The target was a DNA-binding response regulator from Pseudomonadota.

Target sequence: MDVSATAPSDVTKVLIIDDDPIICAIATRILSEAGYDVICVANGEDAMDIAWYEAPDIVLLDCGLPGKPGMTLLNEFRASARFRAIPIVMMTSRRSQWSERIAREHGANAYIRKPFDARNLLIEVARVFSGL

Starting binder sequence: DDDDDDDDDVDDLLAFLKTLKKIFYYITDNDGGDELNEVIKKYIEEYIEKFYKILPNASSGGDDDDVEYQIEKFKDSLEVLEDFFEERRRRQ

Computed backbone of the complex, before any changes:
Amino acid sequence: MDVSATAPSDVTKVLIIDDDPIICAIATRILSEAGYDVICVANGEDAMDIAWYEAPDIVLLDCGLPGKPGMTLLNEFRASARFRAIPIVMMTSRRSQWSERIAREHGANAYIRKPFDARNLLIEVARVFSGL
Amino acid sequence: DDDDDDDDDVDDLLAFLKTLKKIFYYITDNDGGDELNEVIKKYIEEYIEKFYKILPNASSGGDDDDVEYQIEKFKDSLEVLEDFFEERRRRQ
């Protein structure tokens, strides 16, 4: 009787953590058209709770979040036993002082600079999901 | 305060507002009814309103770092948006 499988559990779920509504809307459209299930969270303070509830397969994390910096969230994900190995793609702005090396040293799997286009976003998300 | 108007900050804001209006007209002319475009248009309109509210502070000795920070943050978003619509133009 019980087939309430949370509907298509085979779909890769991406959590986007970014306070910019344009970035969220565009990245969601690009990833959804490519077949991903997308949740966008604008508030970094809610991000860990939403990750626990939504159980994403991949996280796209903005470095420049207000209130709770992206570096802090990255460290929180890596300190969590549940999310320690989750693929995380850092997104940085042109003003960010983050480098790809620093992001990787703190446990990021990949790094996208803003502005990004659809091809770059899709390649990086596919790469980290496949395990390289 | 008087005529100390080498108005680079004000000119930057006005050029930015002109760019926002160009993007708004492009979306309006090229796609009506798409829910994504409606979200983007609404966001652009709200941001134009925010800029009009901060414009007096920028010219009257407000915090220049705040104005520049907000402009640069939005420029990244606009370039993502511009690339998105450019890609869709090529597909048509």

All structures and binding effects described here were predicted by computation, and none was measured.

The first variant changed binder glutamate 72 to asparagine, glutamate 79 to glycine and arginine 91 to lysine, all in helix 3. Predicted affinity was higher, and it became the current lead. Asn72 kept the packing against target Arg95 and added a hydrogen bond to it. Gly79 gave up a salt bridge to target Arg94 and most of its contact with Pro115, while position 91 had no lasting contact before or after. Binder Tyr43 also left target Pro21. The hydrogen bond may have helped, but no edit was tested alone.

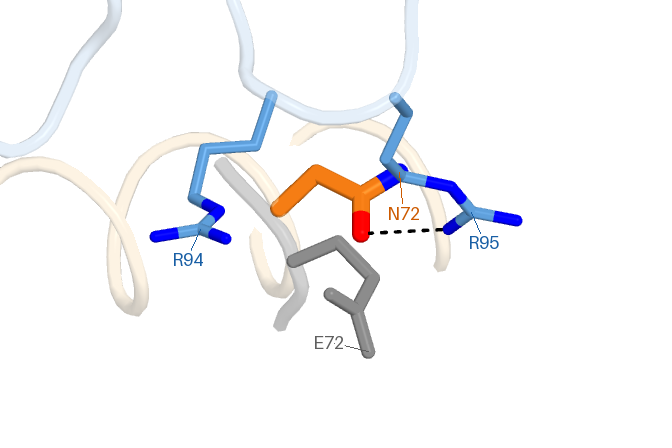
Glutamate 72 to asparagine beside target Arg94 and Arg95, with the old side chain gray, the new one orange and target residues blue. In every panel, a dashed line is a polar contact in that particular model; some don't hold up in repeat predictions, and the text doesn't count them.

Aspartate 34 to tyrosine, in a binder loop, was paired with leucine 36 to isoleucine in helix 2. The predicted loss was large, and the binder could not be placed reliably. In the lead, Asp34 formed a salt bridge with target Arg29, and Leu36 lay against target Ala25 and Arg29. Removing the charge or moving the side-chain branch could have disturbed that patch.

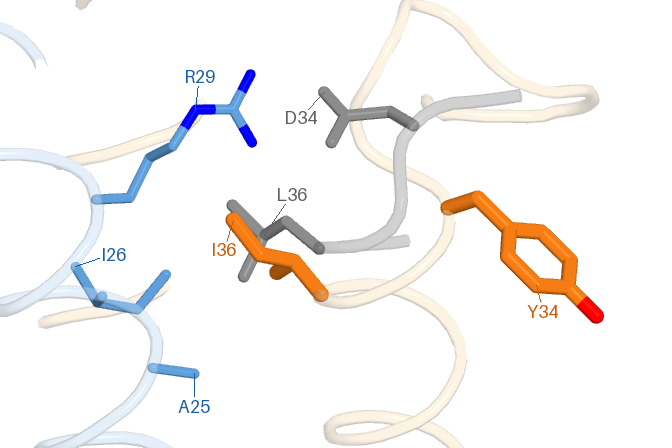
Leucine 36 to isoleucine and aspartate 34 to tyrosine, with target Ala25, Ile26 and Arg29.

Helix 3 next received aspartate 76 to glutamate, phenylalanine 84 to methionine and arginine 88 to phenylalanine. The modelled interface deteriorated sharply, leaving no trustworthy arrangement. Asp76 had rested against target Lys114, Phe84 had covered target Ile26, Arg29 and Ile30, and Arg88 had paired with target Glu33. Any relief from removing the positive charge near target Arg29 was apparently outweighed.

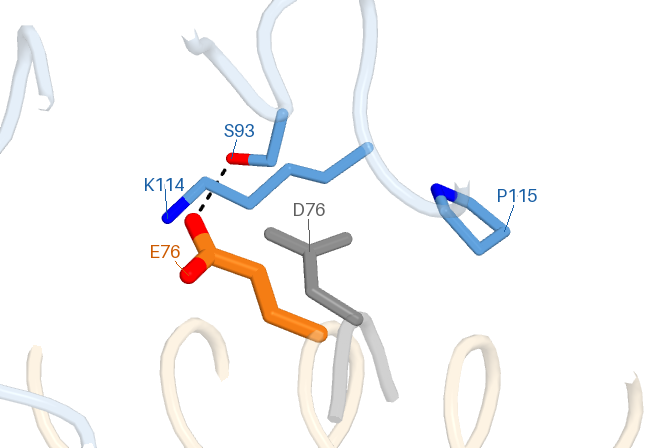
Aspartate 76 to glutamate, with target Ser93, Lys114 and Pro115.

Another helix 3 variant combined tyrosine 69 to histidine with lysine 73 to isoleucine. Predicted affinity was far lower, and no dependable complex emerged. Tyr69 had only grazed target Gly64, whereas Lys73 had formed a salt bridge with target Asp19. Placing a hydrocarbon side chain beside this acidic loop seemed the likelier cause.

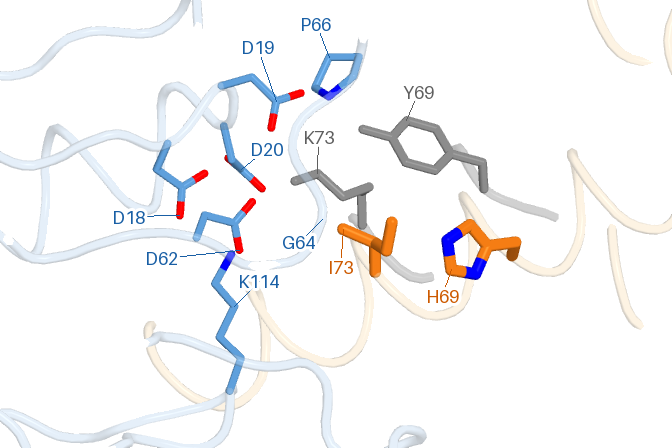
Lysine 73 to isoleucine and tyrosine 69 to histidine, overlaid on the earlier design's pose near target Asp19, Asp20, Asp62 and Gly64.

Serine 77 to methionine was a single edit in helix 3. The modelled interaction got stronger, making this the current lead. Serine had hydrogen-bonded to target Asp20 and touched Ile22; methionine packed against both and reached Ile23. Its long, flexible, nonpolar side chain plausibly suited the two isoleucines. Binder Tyr47 now supplied a hydrogen bond to target Asp20 and contacted Ile22, and binder Tyr43 regained target Pro21, although binder Val39 lost target Ala25.

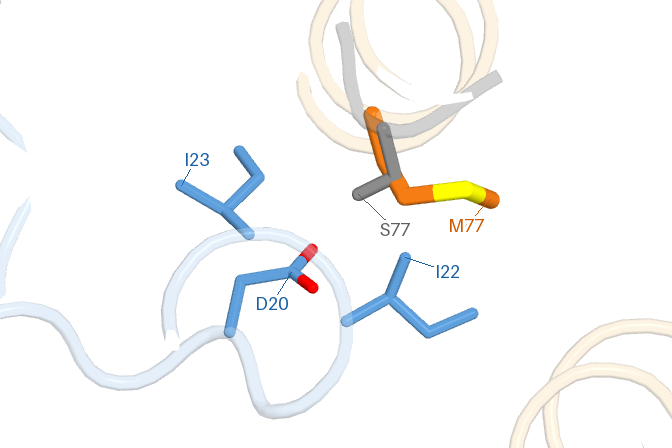
Serine 77 to methionine, with target Asp20, Ile22 and Ile23.

Aspartate 34 to asparagine came with two helix 3 edits, lysine 75 to glutamate and valine 80 to leucine. The set was predicted to be strongly deleterious, with the binder's position unresolved. Val80 had nestled among target Ile23, Ile26, Pro115 and Phe116, where leucine may have been too large. Asparagine also removed the charge that paired with target Arg29. Reversing the positive charge of Lys75 near target Arg95 did not rescue the combination.

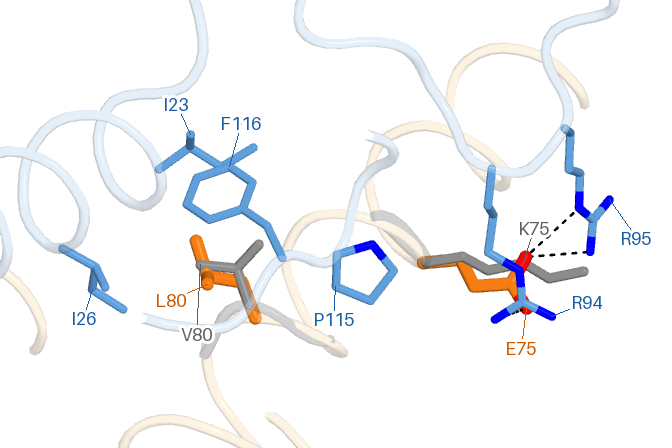
Valine 80 to leucine and lysine 75 to glutamate, with target Ile23, Ile26, Arg94, Arg95, Pro115 and Phe116.

Leucine 36 to glutamine and lysine 75 to glycine together gave a predicted loss. Gln36 still lay against target Arg29 and hydrogen-bonded to it, as did binder Asn37, but the contact with target Ala25 disappeared. Gly75 removed the like charge near target Arg95 and made no lasting contact. The new hydrogen bonds may not have repaid the lost nonpolar packing, or glycine may have loosened helix 3.

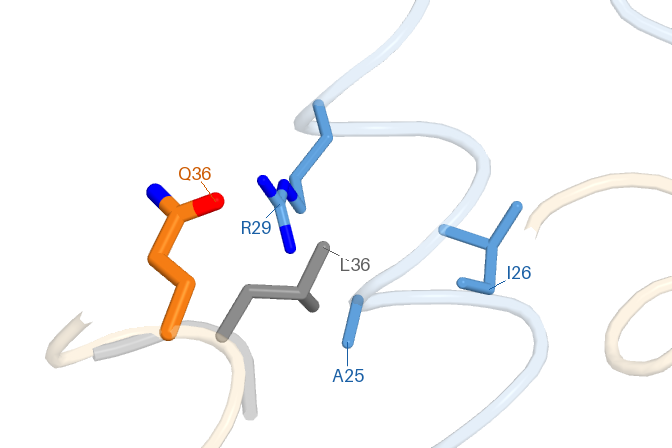
Leucine 36 to glutamine, with target Ala25, Ile26 and Arg29.

With aspartate 34 to glutamate and phenylalanine 84 to leucine, the modelled interaction got much weaker. No reliable placement was available to show new contacts. Glutamate kept the charge that had paired with target Arg29 but extended its reach, while leucine offered less surface than the ring that had spanned target Ile26, Arg29 and Ile30. Shape therefore seemed to matter at one or both positions.

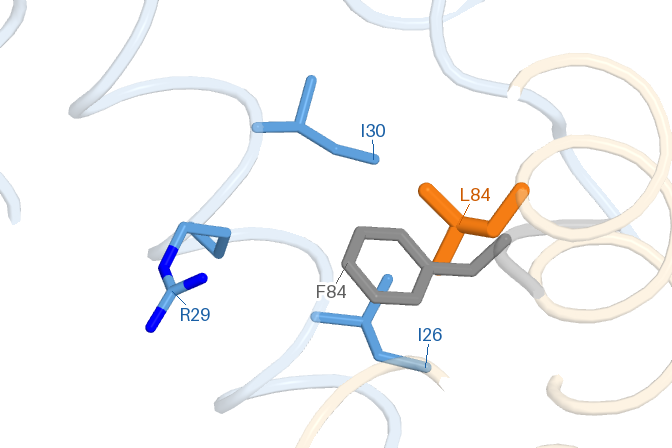
Phenylalanine 84 to leucine, superimposed on the earlier design's pose beside target Ile26, Arg29 and Ile30.

Leucine 36 to tyrosine was tried with glutamate 87 to tyrosine, late in helix 3. Predicted affinity was much lower. Tyr36 retained target Arg29 but lost Ala25, and binder Met77 no longer reached target Ile23. Tyr87 settled against target Ala118, which glutamate had only brushed. The bulky rings may have shifted the binder, gaining contact at the edge at the expense of the centre.

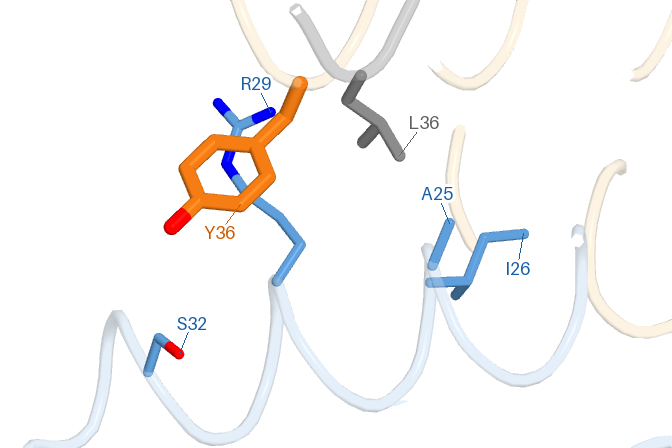
Leucine 36 to tyrosine, with target Ala25, Ile26, Arg29 and Ser32.

The next variant changed asparagine 72 to glutamine and methionine 77 to aspartate. The modelled interface deteriorated severely, and the binding geometry became uncertain. Asn72 had leaned on target Arg95, and Met77 on target Asp20, Ile22 and Ile23. Aspartate would put a negative charge beside another acid and two nonpolar side chains, a likely penalty, though glutamine could have contributed.

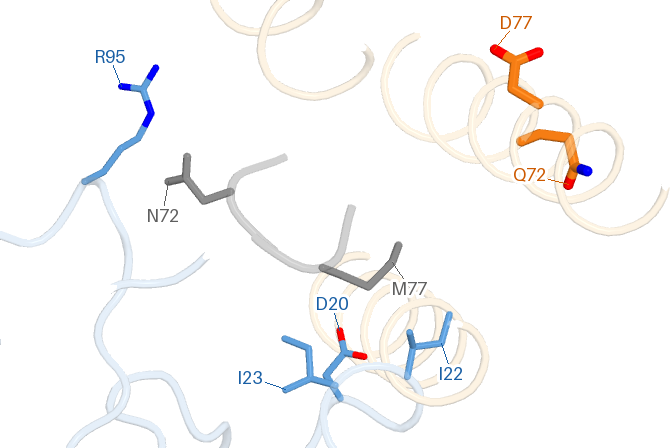
Methionine 77 to aspartate and asparagine 72 to glutamine, overlaid on the earlier design's pose with target Asp20, Ile22, Ile23 and Arg95.

Phenylalanine 16 to leucine in helix 1 accompanied aspartate 83 to asparagine in helix 3. The pair was predicted to be beneficial and entered the current lead. Asp83 had scarcely reached target Phe116 and Asp117; Asn83 hydrogen-bonded to the backbone of the former and packed against the latter. A neutral amide can donate a hydrogen bond and avoids repelling a nearby acid, which may explain the gain. Position 16 stayed out of steady contact, and binder Lys73 lost a salt bridge to target Asp62.

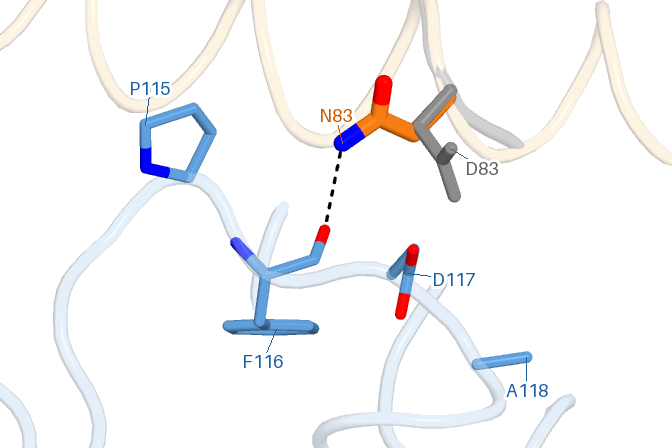
Aspartate 83 to asparagine, with target Pro115, Phe116, Asp117 and Ala118.

Tyrosine 43 to leucine in helix 2 and phenylalanine 74 to glycine in helix 3 produced a predicted gain, and both were carried forward. Leu43 touched target Pro21 and Ile22, just as tyrosine had, and neither residue at binder position 74 steadily engaged the target. The contacts did not explain the improvement.

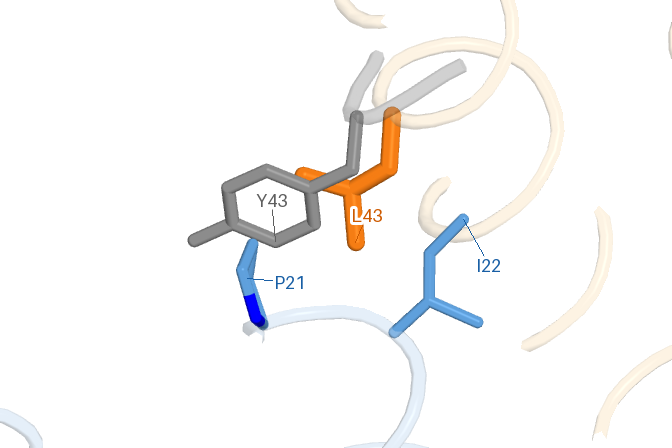
Tyrosine 43 to leucine, with target Pro21 and Ile22.

On its own, tyrosine 47 to lysine in helix 2 was predicted to be neutral, so the current lead kept tyrosine. Lysine replaced the hydrogen bond to target Asp20 with a salt bridge and preserved the packing against Ile22. Binder Lys73 gained a hydrogen bond to the backbone of target Gly64 but also approached the like charge of target Lys114. These effects may have cancelled, and a salt bridge need not outperform a hydrogen bond.

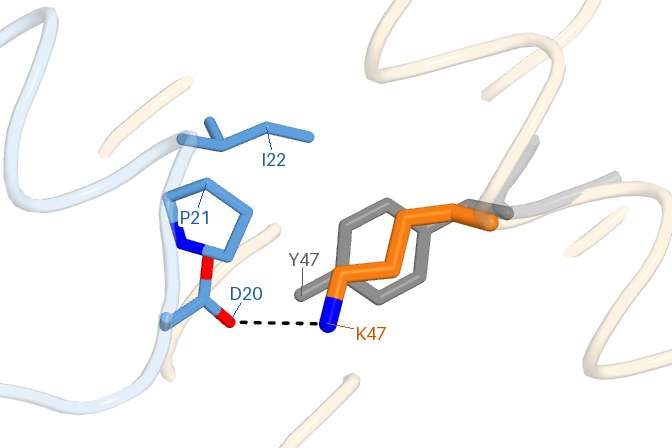
Tyrosine 47 to lysine, with target Asp20, Pro21 and Ile22.

Leucine 43 to phenylalanine and tyrosine 47 to valine were combined with leucine 81 to tyrosine in helix 3. The modelled interaction got weaker. Phe43 still met target Pro21 and Ile22, but the short Val47 lost both the hydrogen bond to target Asp20 and the contact with Ile22. Tyr81 kept target Ile26 while also losing Ile22. Thinner coverage of target Asp20 and Ile22 was a plausible cause.

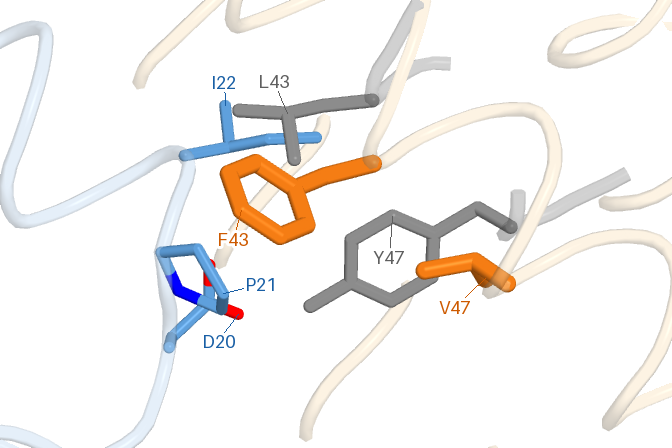
Leucine 43 to phenylalanine and tyrosine 47 to valine, with target Asp20, Pro21 and Ile22.

Changing glycine 79 to tyrosine and valine 80 to phenylalanine brought a large predicted loss, with no convincing bound structure. Gly79 had only skimmed target Pro115, while Val80 had fitted between target Ile23, Ile26, Pro115 and Phe116. The rings probably crowded this site, consistent with the earlier leucine at position 80, although neither variant isolated that position.

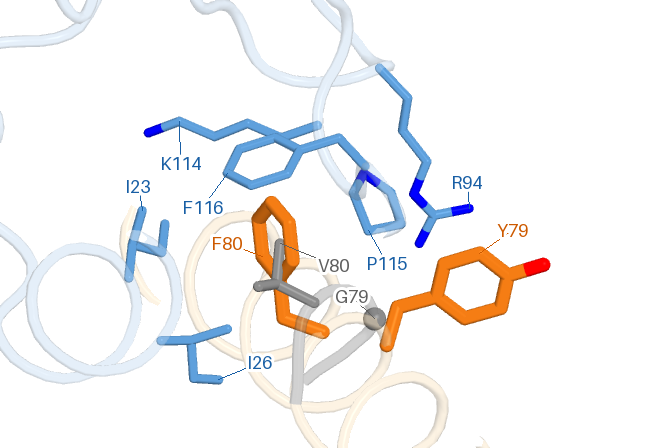
Valine 80 to phenylalanine and glycine 79 to tyrosine, with target Ile23, Ile26, Pro115 and Phe116.

Aspartate 34 to asparagine was then paired with leucine 36 to lysine. Predicted affinity was lower than for the current lead. Asn34 lost the salt bridge to target Arg29, and Lys36 stayed against that arginine but left target Ala25. Binder Asn37 gained a hydrogen bond to target Arg29, apparently too little to offset the lost packing and the more positive surroundings.

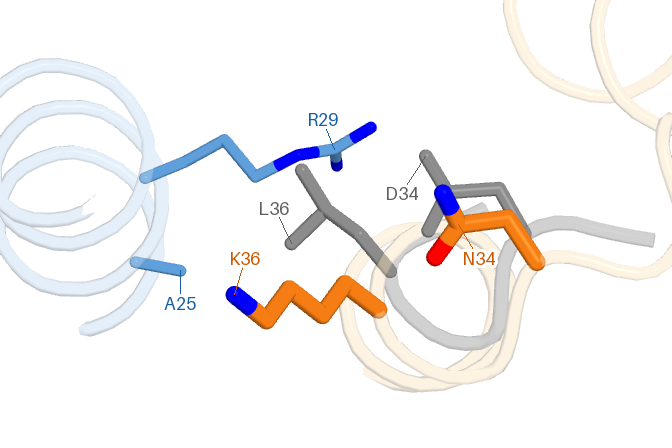
Leucine 36 to lysine and aspartate 34 to asparagine, with target Ala25 and Arg29.

A helix 3 variant carried lysine 73 to leucine, lysine 75 to glutamate and phenylalanine 84 to tyrosine. The modelled interface deteriorated greatly. Leu73 exchanged salt bridges to target Asp19 and Asp62 for simple contact with Asp20. Tyr84 held target Ile26 and Arg29 but lost Ile30, and binder Met77 slipped off target Asp20 and Ile23. Glu75 formed salt bridges with target Arg94 and Arg95, where lysine had only grazed Arg94, but these seemingly could not cover the losses.

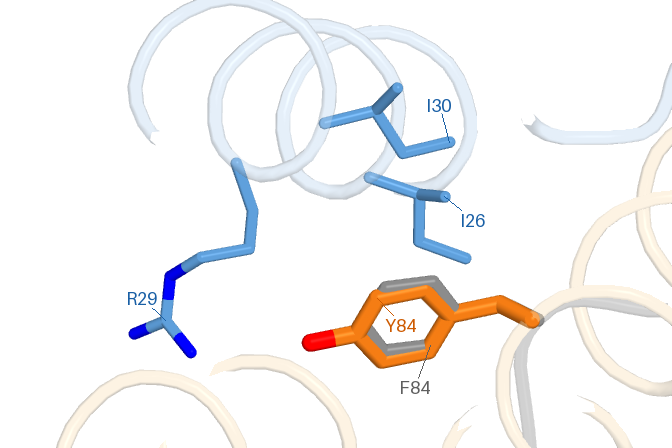
Phenylalanine 84 to tyrosine, with target Ile26, Arg29 and Ile30.

The best design overall was the lead established by tyrosine 43 to leucine and phenylalanine 74 to glycine. It also carried Leu16, Asn72, Met77, Gly79, Asn83 and Lys91. Its predicted affinity was far higher than that of the starting binder, and its interface was modelled with confidence.

Final binder sequence: DDDDDDDDDVDDLLALLKTLKKIFYYITDNDGGDELNEVIKKLIEEYIEKFYKILPNASSGGDDDDVEYQINKGKDMLGVLENFFEERRRKQ

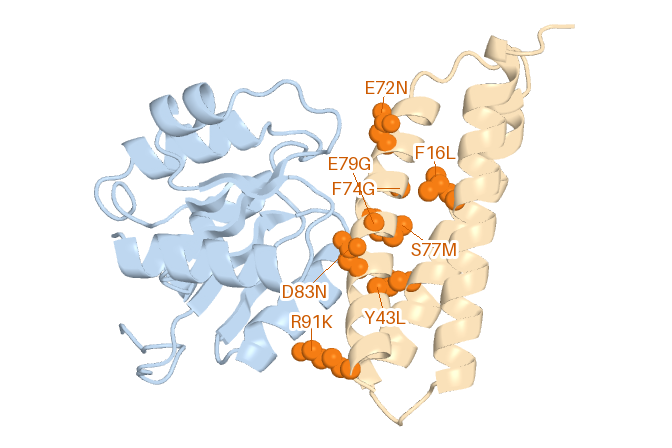
The final complex, with the target pale blue, the binder pale orange and side chains that differ from the start as orange spheres.

The predictions favored a nonpolar centre on binder helix 3: flexible Met77 against target Ile22 and Ile23, compact Val80 among target Ile23, Ile26, Pro115 and Phe116, Leu81 across target Ile22 and Ile26, and aromatic Phe84 reaching target Ile30. Helix 2 extended it with Leu36 on target Ala25 and Leu43 on target Pro21 and Ile22. Of the retained edits, only Met77 was shown to help by itself.

Around that centre, they favored complementary polar groups: acidic Asp34 for target Arg29, acidic Asp76 for target Arg94, basic Lys73 for target Asp19 and Asp62, basic Arg88 for target Glu33, and the Asn83 amide for the backbone of target Phe116. Position 47 suited a side chain long enough to bond with target Asp20, either tyrosine or lysine.

The changes to avoid, inferred from variants with several edits, were extra bulk at binder position 80, an acid at 77, a nonpolar residue at 73, a short one at 47, and replacement of Asp34, Leu36 or Phe84. New polar contacts at the rim did not rescue the modelled interaction in variants that gave up the packing of Leu36 or Phe84.